Antibody design against a Flavobacteriaceae DUF3887 protein

The site on this DUF3887 domain-containing protein mixes greasy and aromatic side chains with lysine and arginine, spread over helices and strands. An antibody Fv has to cover the nonpolar surface without leaving nearby polar groups short of partners. Every structure and binding outcome here comes from computation rather than experiment.

Target sequence: MRTFMYSAVFFFVLASVSCQSTPDFIKVEESKLDMDKITSIKQLGHEILTAQKNNGHYSLTKKQATTQMVEGLNESVQKASYKKIKSLFGDYRDLQFKSLLRGLSGEKYLIYRFKGYFETDTDIEVRMVFTEEEKLAGFFIKPWNESL

Starting Fv: VH: QVQLQESGPGLVKPSETLSLTCTVSGGSISGIGDRWGWIRQPPGKGLEWIGSIDFFGDRYYNPSLKSRVTISVDTSKNQFSLKMNSMTAADTAVYYCARETGKNPGFLIPFDDKYFDYWGQGTLVTVSS VL: QSALTQPPSVSGAPGQRVAISCTGSSANIGGGYYVHWYQQLPRTAPKLLIYGNSNRASGVPDRFSGSQSGTSASLVITGLQPEDEADYFCQSSDIIKETSVFGTGTKVTVL

A model of the two together, with the target as the first chain:
């Protein structure tokens, strides 16, 4: 009967593992980057923000983006969003690729992180998220976080 | 319908670490436009945001608590968690987990200010010797 | 520490109008960030009431309305009902600092 007490100690070890950094994403190594794809994705982000800067909008197609992105990032949303961007950061200027993250489970998104150059001195991230089917699923503009 | 449920100890000794878990059901924790937050309320007092975590693993913390707070997510269990070190009697409160979302959830413009649309029932945590 | 300021309490008779102020600064409400409102009935979790300054959450009666001007926001309850007796909290965000902040809370008493 004393031999059955071992199970309680083993349970404690499993709890500590679940509390720590189980990364949901990994950074793609520089040698494994597809630079042609990165260039085309940078160009798409540049075209989206340049169209907004010029008092227009970029019309996403269903080949480029998920249905949710095509419907969600519509003309009125882009105009309202760029108004806030301009008031906070000034006009868009350029993008610089910084890193690619790949999801390890679930949807396994591809996350392209660009440094966004605006008139402000604040470091800005332009984050473009793609499905495995290479469709744009997210477009985020936020302060740069060095911990990623 | 999305439901959230807090779990963890109701009693913590001074100087020890609080550890709480929030289980999400009726929806996925893996939405790219959502954040998952912890809010506390001392008895008879107001609400204090502790911090949030998003799908990407970015963590957002109340500056007054940041030095002793860690929020984590476990997507395989559809759960997120709170650790708070160095607990004192002032930390006695009801702790809530909540979904933090925006007008265009799921993919979109990060400048839509976020709000808490679904809340757990809350769990009382007492810090007592 | 940059909590949004609310009056501690307001009261009214059934059928009357009450208003709850939420005062911030140029760093939050005055910077164009939205204000959201929550109702907390006794011994329950908060519930979303108003989002994006003026949009009612699903199932919220139209006697609740919100507005924002300058560094302040307001929640108005017209036709006050006994079931409106609760605590009310405003909330805003700072997108640049990436923080969220609640108001100090207002107890509504129905006389």
């Amino acid at each position: 009967m004393r031999t059955f007490m071992y199970s309680a100690v083993f349970f404690f070890v499993l709890a500590s593992v679940s509390c720590q950094s189980t990364p949901d994403f990994i950074k793609v190594e520089e040698s494994k980057l597809d630079m042609d794809k990165i260039t085309s994705i940078k160009q798409l982000g540049h075209e989206i923000l340049t169209a907004q800067k010029n008092n227009g909008h970029y019309s996403l197609t269903k080949k480029q983006a998920t249905t949710q992105m095509v419907e969600g990032l519509n003309e009125s949303v882009q105009k309202a969003s760029y108004k806030k961007i301009k008031s906070l950061f000034g006009d868009y200027r350029d993008l610089q690729f910084k890193s690619l993250l790949r999801g390890l489970s679930g949807e396994k998104y591809l996350i392209y992180r660009f440094k966004g150059y605006f008139e402000t001195d604040t470091d800005i991230e332009v984050r473009m998220v793609f499905t495995e089917e290479e469709k744009l699923a997210g477009f985020f503009i936020k302060p740069w976080n060095e911990s990623l | 319908q999305v439901q959230l449920q807090e779990s963890g100890p109701g009693l913590v000794k001074p100087s020890e670490t609080l550890s709480l878990t929030c289980t999400v059901s009726g929806g996925s924790i893996s939405g790219i436009g959502d954040r998952w937050g912890w809010i506390r309320q001392p008895p008879g007092k107001g609400l204090e945001w502790i911090g949030s975590i998003d799908f990407f693993g970015d963590r957002y913390y109340n500056p007054s608590l940041k030095s002793r707070v860690t929020i984590s997510v476990d997507t395989s269990k559809n759960q997120f968690s709170l650790k708070m070190n160095s607990m004192t009697a002032a930390d006695t409160a009801v702790y809530y987990c909540a979904r933090e979302t925006g007008k265009n959830p799921g993919f979109l413009i990060p400048f839509d200010d976020k709000y808490f649309d679904y809340w757990g029932q809350g769990t009382l945590v007492t810090v007592s010797s | 520490q940059s909590a949004l300021t609310q009056p501690p309490s307001v009261s009214g008779a059934p059928g009357q109008r009450v208003a709850i102020s939420c005062t911030g600064s140029s760093a939050n409400i005055g910077g164009g960030y939205y204000v959201h409102w929550y109702q907390q009935l006794p011994r329950t979790a908060p519930k979303l009431l108003i989002y994006g300054n003026s949009n009612r959450a699903s199932g919220v009666p139209d006697r609740f309305s919100g507005s924002q001007s300058g560094t302040s926001a307001s929640l108005v309850i017209t036709g006050l009902q006994p079931e409106d007796e609760a605590d009310y909290f405003c909330q805003s965000s700072d997108i640049i600092k990436e923080t969220s902040v609640f108001g100090t809370g207002t107890k509504v008493t129905v006389l």

H: and L: mark the antibody's heavy and light chains, each numbered sequentially, and unprefixed residues belong to the target. Each step is made on the baseline, the best design so far, and compared with it.

Step 1. With H:F55M + H:F107D, predicted binding stays put, and the baseline stands. Methionine in CDR-H2 covers F25 and Y109 as phenylalanine does. In CDR-H3, the H:F107 ring lies against Q68, M69 and G72, whereas aspartate only grazes V77, F139 and F140. That original ring contact appears to be worth little.

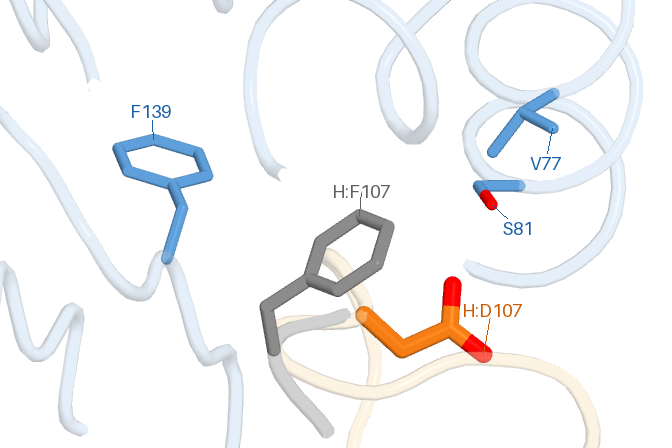
H:F107D near V77, S81 and F139, with the old binder overlaid on the new pose; the old side chain is gray, the new one orange and the target blue. Only one of the repeated predictions is pictured each time, with dashes for its possible hydrogen bonds; the discussion ignores those that don't recur across predictions.

Step 2. Once H:I32L + H:F107Y is made, the modelled interaction is preserved, with no new baseline. Leucine in CDR-H1 fills the same nonpolar patch as isoleucine, on Y109, V129 and A137. The tyrosine finds no stable partner, and H:F111 leaves I85 and F89, at no evident net cost.

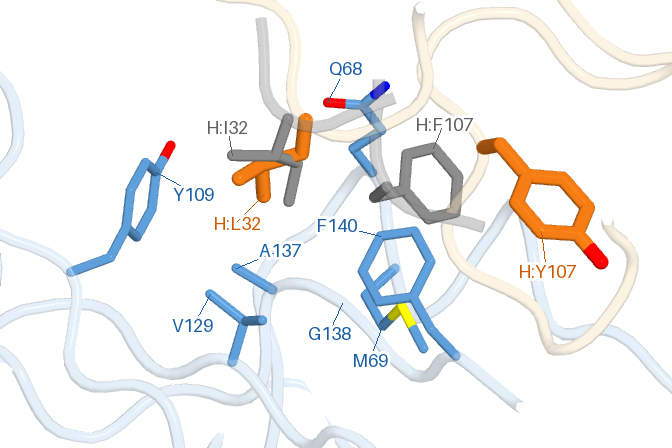
H:F107Y and H:I32L with Q68, M69, Y109, V129 and A137.

Step 3. If we introduce H:I32L + H:F107Y + L:I96V, we see steady predicted binding and keep the baseline. H:L32 holds the same patch, while the shorter L:V96 in CDR-L3 gives up faint contacts with L88 and F89. This time H:Y107 hydrogen-bonds to Q52 and nestles against L73, V77, S81 and F139, and H:D112 pairs with K84. The contacts do not explain why this brings no gain.

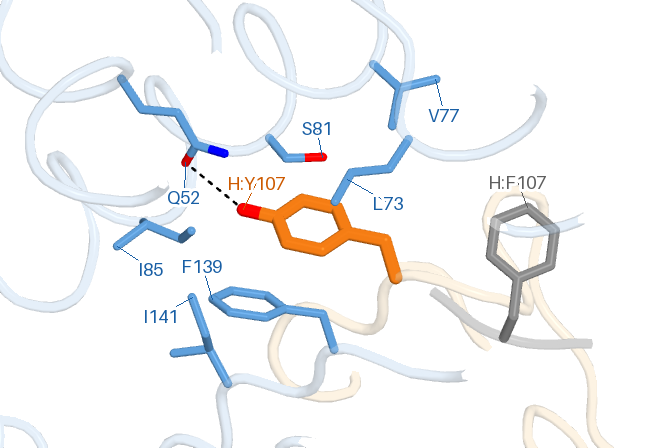
H:F107Y among Q52, L73, V77, S81 and F139, with the old binder overlaid on the new pose.

Step 4. With H:F56Y + L:E98I, computed binding goes down sharply, and the pair is dropped. In CDR-H2, tyrosine keeps the phenylalanine's contacts with I111, R127 and V129 but trades F140 for L148. Isoleucine in CDR-L3 still touches P143 but cannot form the glutamate's salt bridge to K142, although H:D54 picks up that lysine. A hydroxyl in a greasy pocket, the lost charge, or both could be responsible.

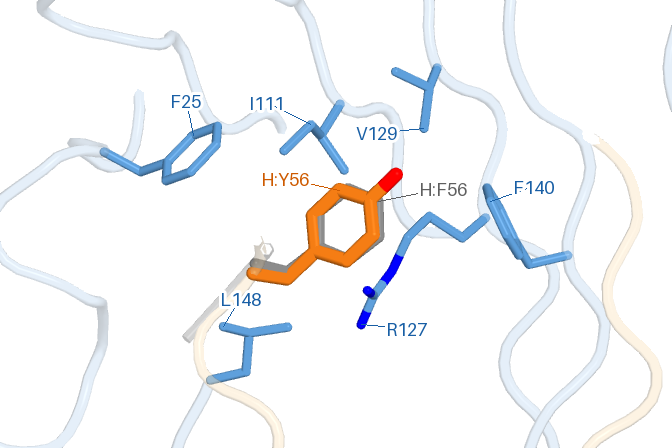
H:F56Y with I111, R127, V129, F140 and L148.

Step 5. Once H:Y60H + L:I95T is made, the predicted interaction is undermined, so neither change is kept. Histidine in CDR-H2 only brushes K142, like the tyrosine before it. Threonine in CDR-L3 exchanges a faint touch on P143 for packing against L88. Both side chains are smaller and more polar, but the contacts offer no clear cause.

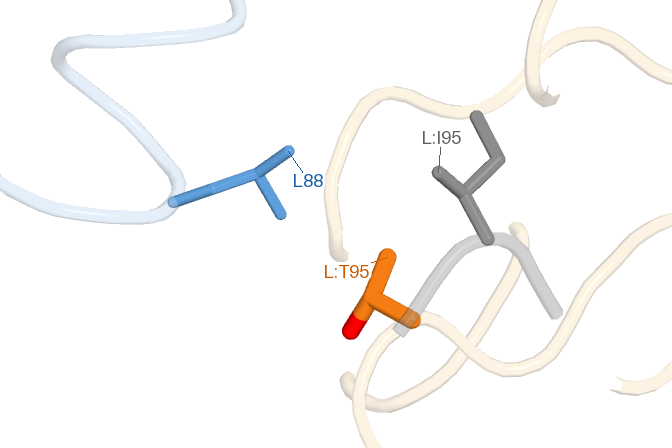
L:I95T beside L88.

Step 6. If we introduce H:L108Q + L:G32D, we see tighter predicted binding, and this becomes the baseline. Glutamine in CDR-H3 remains in light contact with F139 and F140, shifting from M69 toward I141. In CDR-L1, where glycine merely skims K84, aspartate makes a backbone hydrogen bond with K84 and a hydrogen bond to S87. These polar contacts may help, but the two changes are not separated.

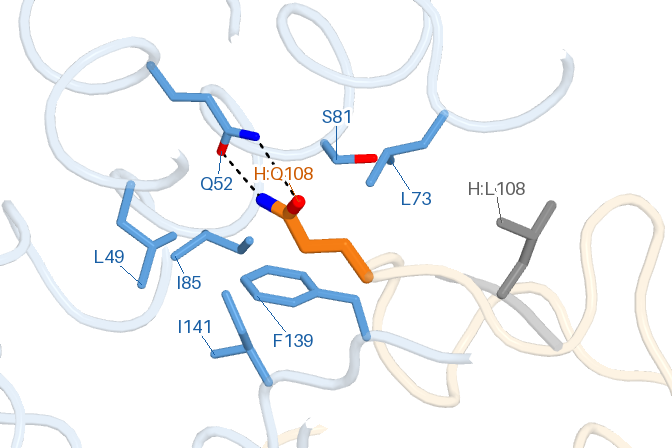
H:L108Q near L73, S81, F139 and I141, with the old binder overlaid on the new pose.

Step 7. With H:F107Y + H:P110G + H:K114L, modelled binding goes up, and all three CDR-H3 changes join the baseline. The ring moves from M69 and L73 into the hollow lined by L73, V77, S81 and F139. H:G110, replacing a proline that grazes K84 and I141, bonds backbone to backbone with I141, as H:Q108 now does too. H:I109 gains I85 and L:Y33 gains L88, while L:D32 loses S87. Position H:114 has no stable target contact either way.

Glycine restores the backbone NH that proline lacks, which plausibly lets the loop pair with the target strand. Tyrosine brought no gain in steps 2 and 3, so any benefit from it probably depends on its companions.

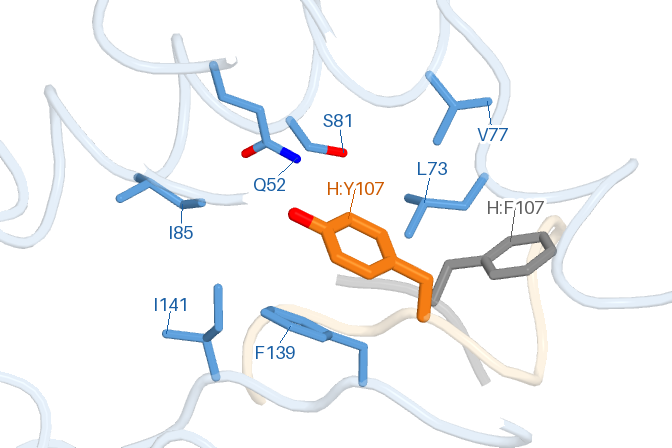
H:F107Y among L73, V77, S81 and F139.

Step 8. Once H:G106T + H:Q108L is made, the computed interaction is preserved, and the baseline holds. Threonine adds contact with Q68 and keeps the main-chain bond to F139. Leucine, like glutamine, lies on F140 and bonds through its backbone to F139 and I141. H:N104 slips off V77. The pairing seems largely indifferent to these two side chains.

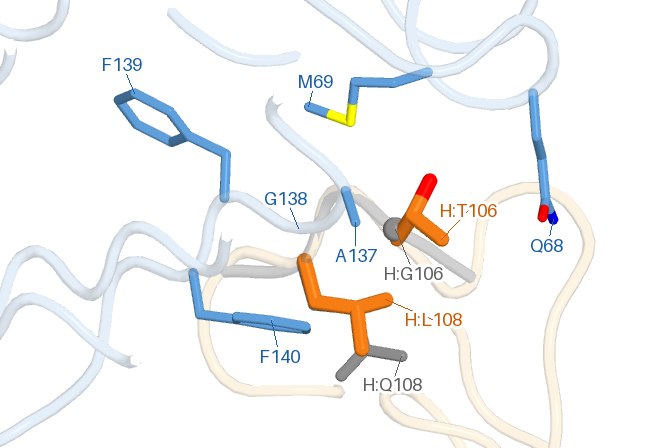
H:G106T and H:Q108L with Q68, M69, F139 and F140.

Step 9. If we introduce H:F55P + H:R59K + H:N104R, we see looser predicted binding and discard the set. Proline loses Y109 and scarcely reaches F25, which H:F56 now contacts. H:K59 grazes N145 where arginine has no partner, and H:R104 rests on V77 as asparagine does. The lost packing at H:55 is a likely cause, and proline may also distort CDR-H2.

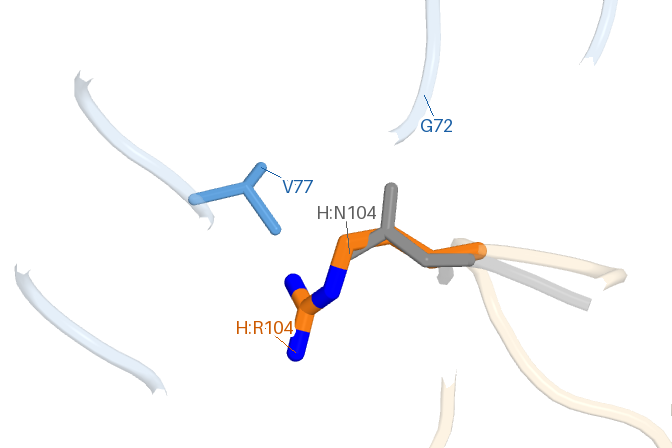
H:N104R beside G72 and V77.

Step 10. With H:D58N + H:Y107L + H:G110I, predicted binding goes down, and the baseline stays. Neutral asparagine gives up the salt bridge to R127 and the hydrogen bond to S147, bonding instead to the L148 backbone. Leucine retreats from V77, S81 and F139 toward M69 and G72. Isoleucine contacts F89, I141 and K142 but forfeits glycine's backbone bond to I141, and H:I109 leaves I85. The new greasy contacts apparently cannot repay these combined losses.

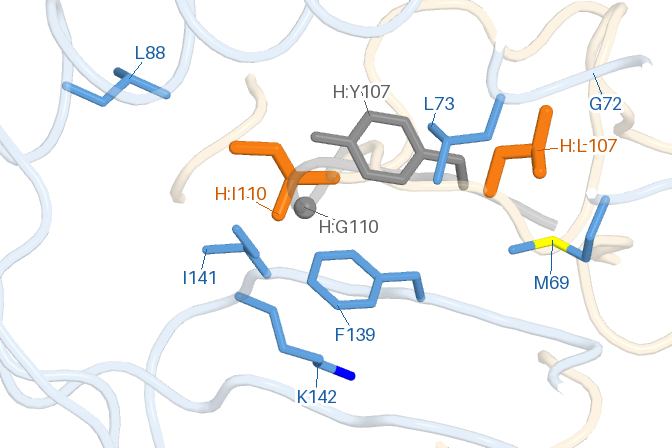
H:Y107L and H:G110I with M69, G72, L73, I141 and K142.

Step 11. Once H:R59T + L:D32G is made, the modelled interaction is preserved, and nothing is carried forward. Neither residue at H:59 has a lasting target contact. Glycine at L:32 loses the backbone bond to K84, and H:N104 leaves V77. The aspartate therefore looks dispensable in this baseline, which cautions against crediting it for step 6.

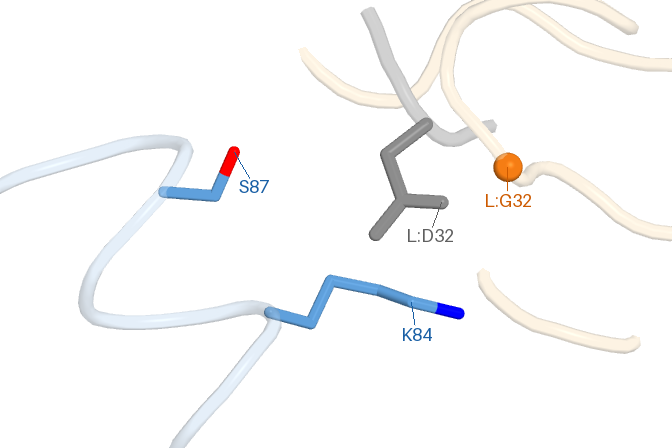
L:D32G near K84 and S87.

Step 12. If we introduce H:I32L + H:F56R, we see far looser predicted binding, and the pair is dropped. H:L32 keeps its usual patch but misses F140. Arginine abandons V129 and F140, lies along F25, L101, I111 and L148, and brings positive charge close to R113 and R127. A new H:D54 salt bridge to R127 does not rescue it. Since H:I32L was tolerated earlier, the likely cause is replacing a well-packed ring with a repelled charge.

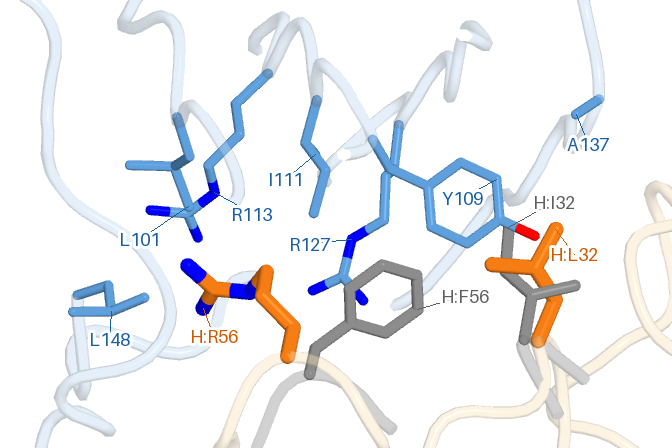
H:F56R and H:I32L with L101, Y109, I111, R113 and R127.

Step 13. With H:G106D + L:Y33Q, computed binding stays put, as does the baseline. Aspartate retains the main-chain bond to F139. In CDR-L1, glutamine only skims K84 and L88, where tyrosine sits against L88, suggesting that this ring contributes little.

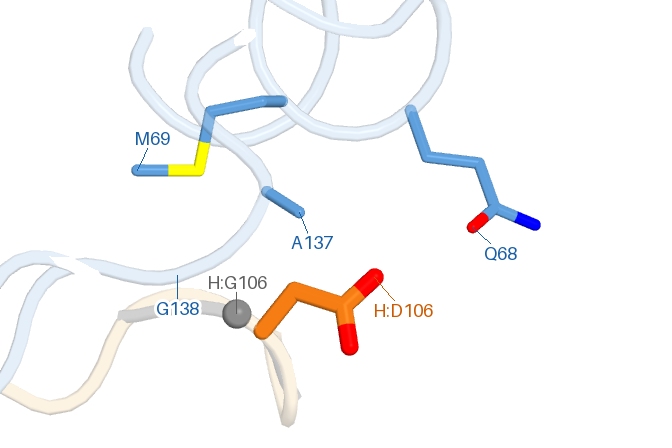
H:G106D near Q68, M69, A137 and G138.

Step 14. Once H:G106A + L:Y33L is made, the predicted interaction is preserved, leaving the baseline in place. Alanine also keeps the F139 bond, while L:L33 loses L88 and H:N104 loses V77. Position H:106 has now accepted polar, acidic and nonpolar side chains, as one would expect of a backbone contact.

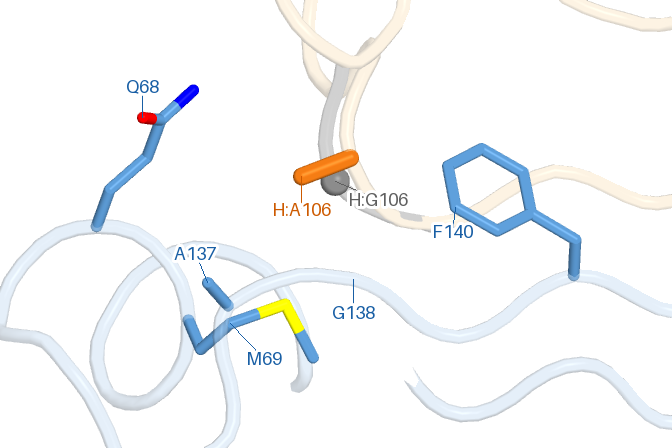
H:G106A near Q68, M69, A137 and G138.

Step 15. If we introduce H:R35Y + L:G31E, we see tighter modelled binding, and the pair enters the baseline. H:35 in CDR-H1 has no stable target contact before or after, and glutamate in CDR-L1 loses glycine's faint touch on S87 and L88. Next door, L:D32 settles against K84 and regains S87, while L:Y33 leaves L88. The effect appears indirect, perhaps through loop shape or a more negative Fv facing a basic site.

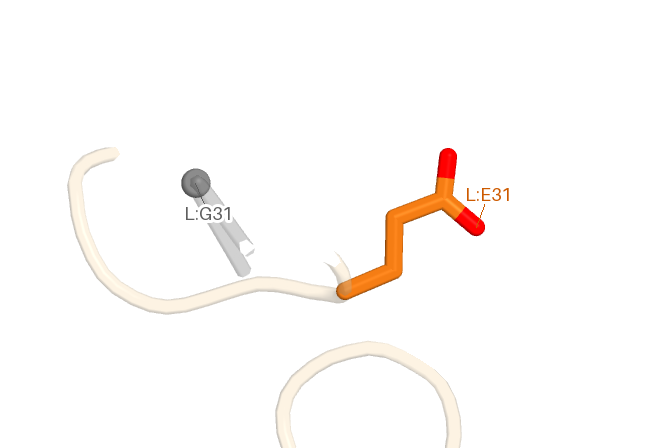
L:G31E, with the old binder overlaid on the new pose and no target residue close enough to draw.

Step 16. With H:F55Y + H:D112G, predicted binding goes down, and both changes are left behind. Tyrosine covers F25 and Y109 as before. Glycine in CDR-H3 removes the aspartate's packing and salt bridge with K84, and L:E98 also loses its bridge to K142. The missing charge pairs are the likelier explanation, though the added hydroxyl is not tested alone.

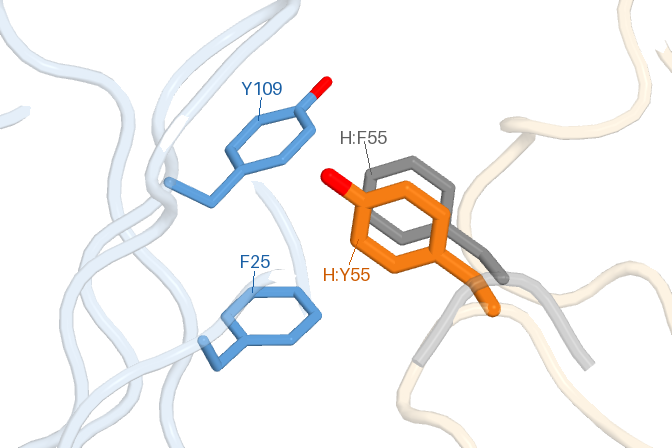
H:F55Y against F25 and Y109.

Step 17. Once H:D58E + H:Y107D is made, the computed interaction is undermined, and the baseline stands. The longer glutamate keeps R127, adds a salt bridge to K142 and reaches N145 and L148. However, H:F56 slides off V129 and F140 toward F25 and L101, and H:Y60 loses its hydrogen bond to K142. H:D107 only grazes the hollow that tyrosine fills. Aspartate was tolerated in step 1, but it replaced a ring lying elsewhere; here the lost packing probably outweighs the extra charge pair.

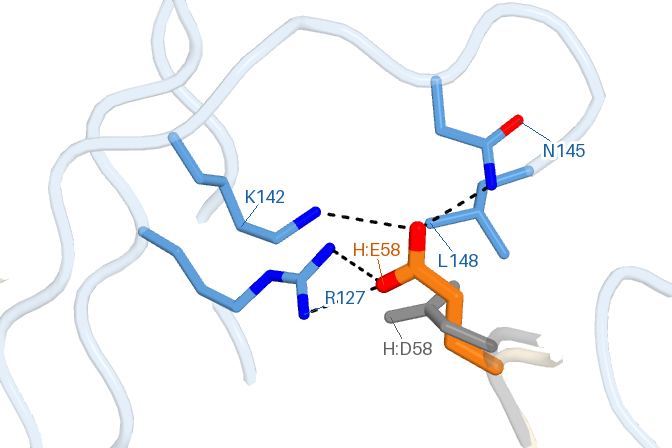
H:D58E with R127, K142, N145 and L148.

The best design is the baseline from step 15, carrying H:R35Y + H:F107Y + H:L108Q + H:P110G + H:K114L + L:G31E + L:G32D. It is predicted to bind far better than the start, with a confidently modelled interface.

Final Fv: VH: QVQLQESGPGLVKPSETLSLTCTVSGGSISGIGDYWGWIRQPPGKGLEWIGSIDFFGDRYYNPSLKSRVTISVDTSKNQFSLKMNSMTAADTAVYYCARETGKNPGYQIGFDDLYFDYWGQGTLVTVSS VL: QSALTQPPSVSGAPGQRVAISCTGSSANIGEDYYVHWYQQLPRTAPKLLIYGNSNRASGVPDRFSGSQSGTSASLVITGLQPEDEADYFCQSSDIIKETSVFGTGTKVTVL

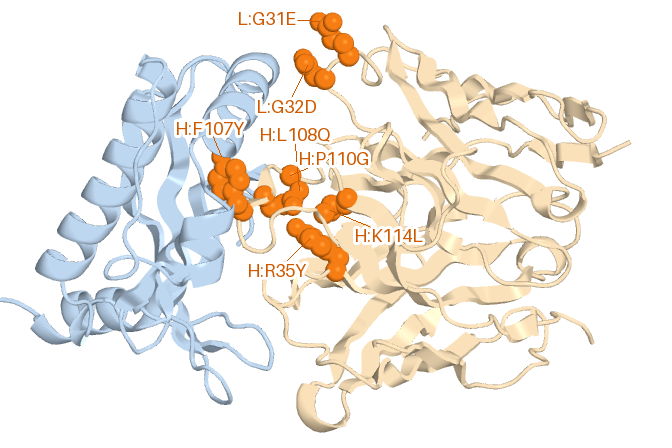
The final complex, with the target pale blue, the binder pale orange and side chains that differ from the start as orange spheres.

The predictions favor a CDR-H3 whose backbone pairs with F139 and I141 through H:106, H:108 and H:110. Side chains can vary at the first two, while the best design has glycine at H:110, rather than proline or isoleucine. Alongside, tyrosine at H:107 fills the L73, V77, S81 and F139 hollow, and H:I109 lies against I85 and F89.

On the strands, they favor phenylalanine at H:56 against I111, V129 and F140, flanked by an aliphatic residue at H:32 and phenylalanine or methionine at H:55. Acids meet the basic residues: H:D58 with R127, H:D112 with K84 and L:E98 with K142.

Avoid positive charge at H:56, and be wary of a hydroxyl there, proline at H:55, removing those acids or emptying the H:107 hollow. Each accompanies weaker predicted binding, though always in combination with other changes.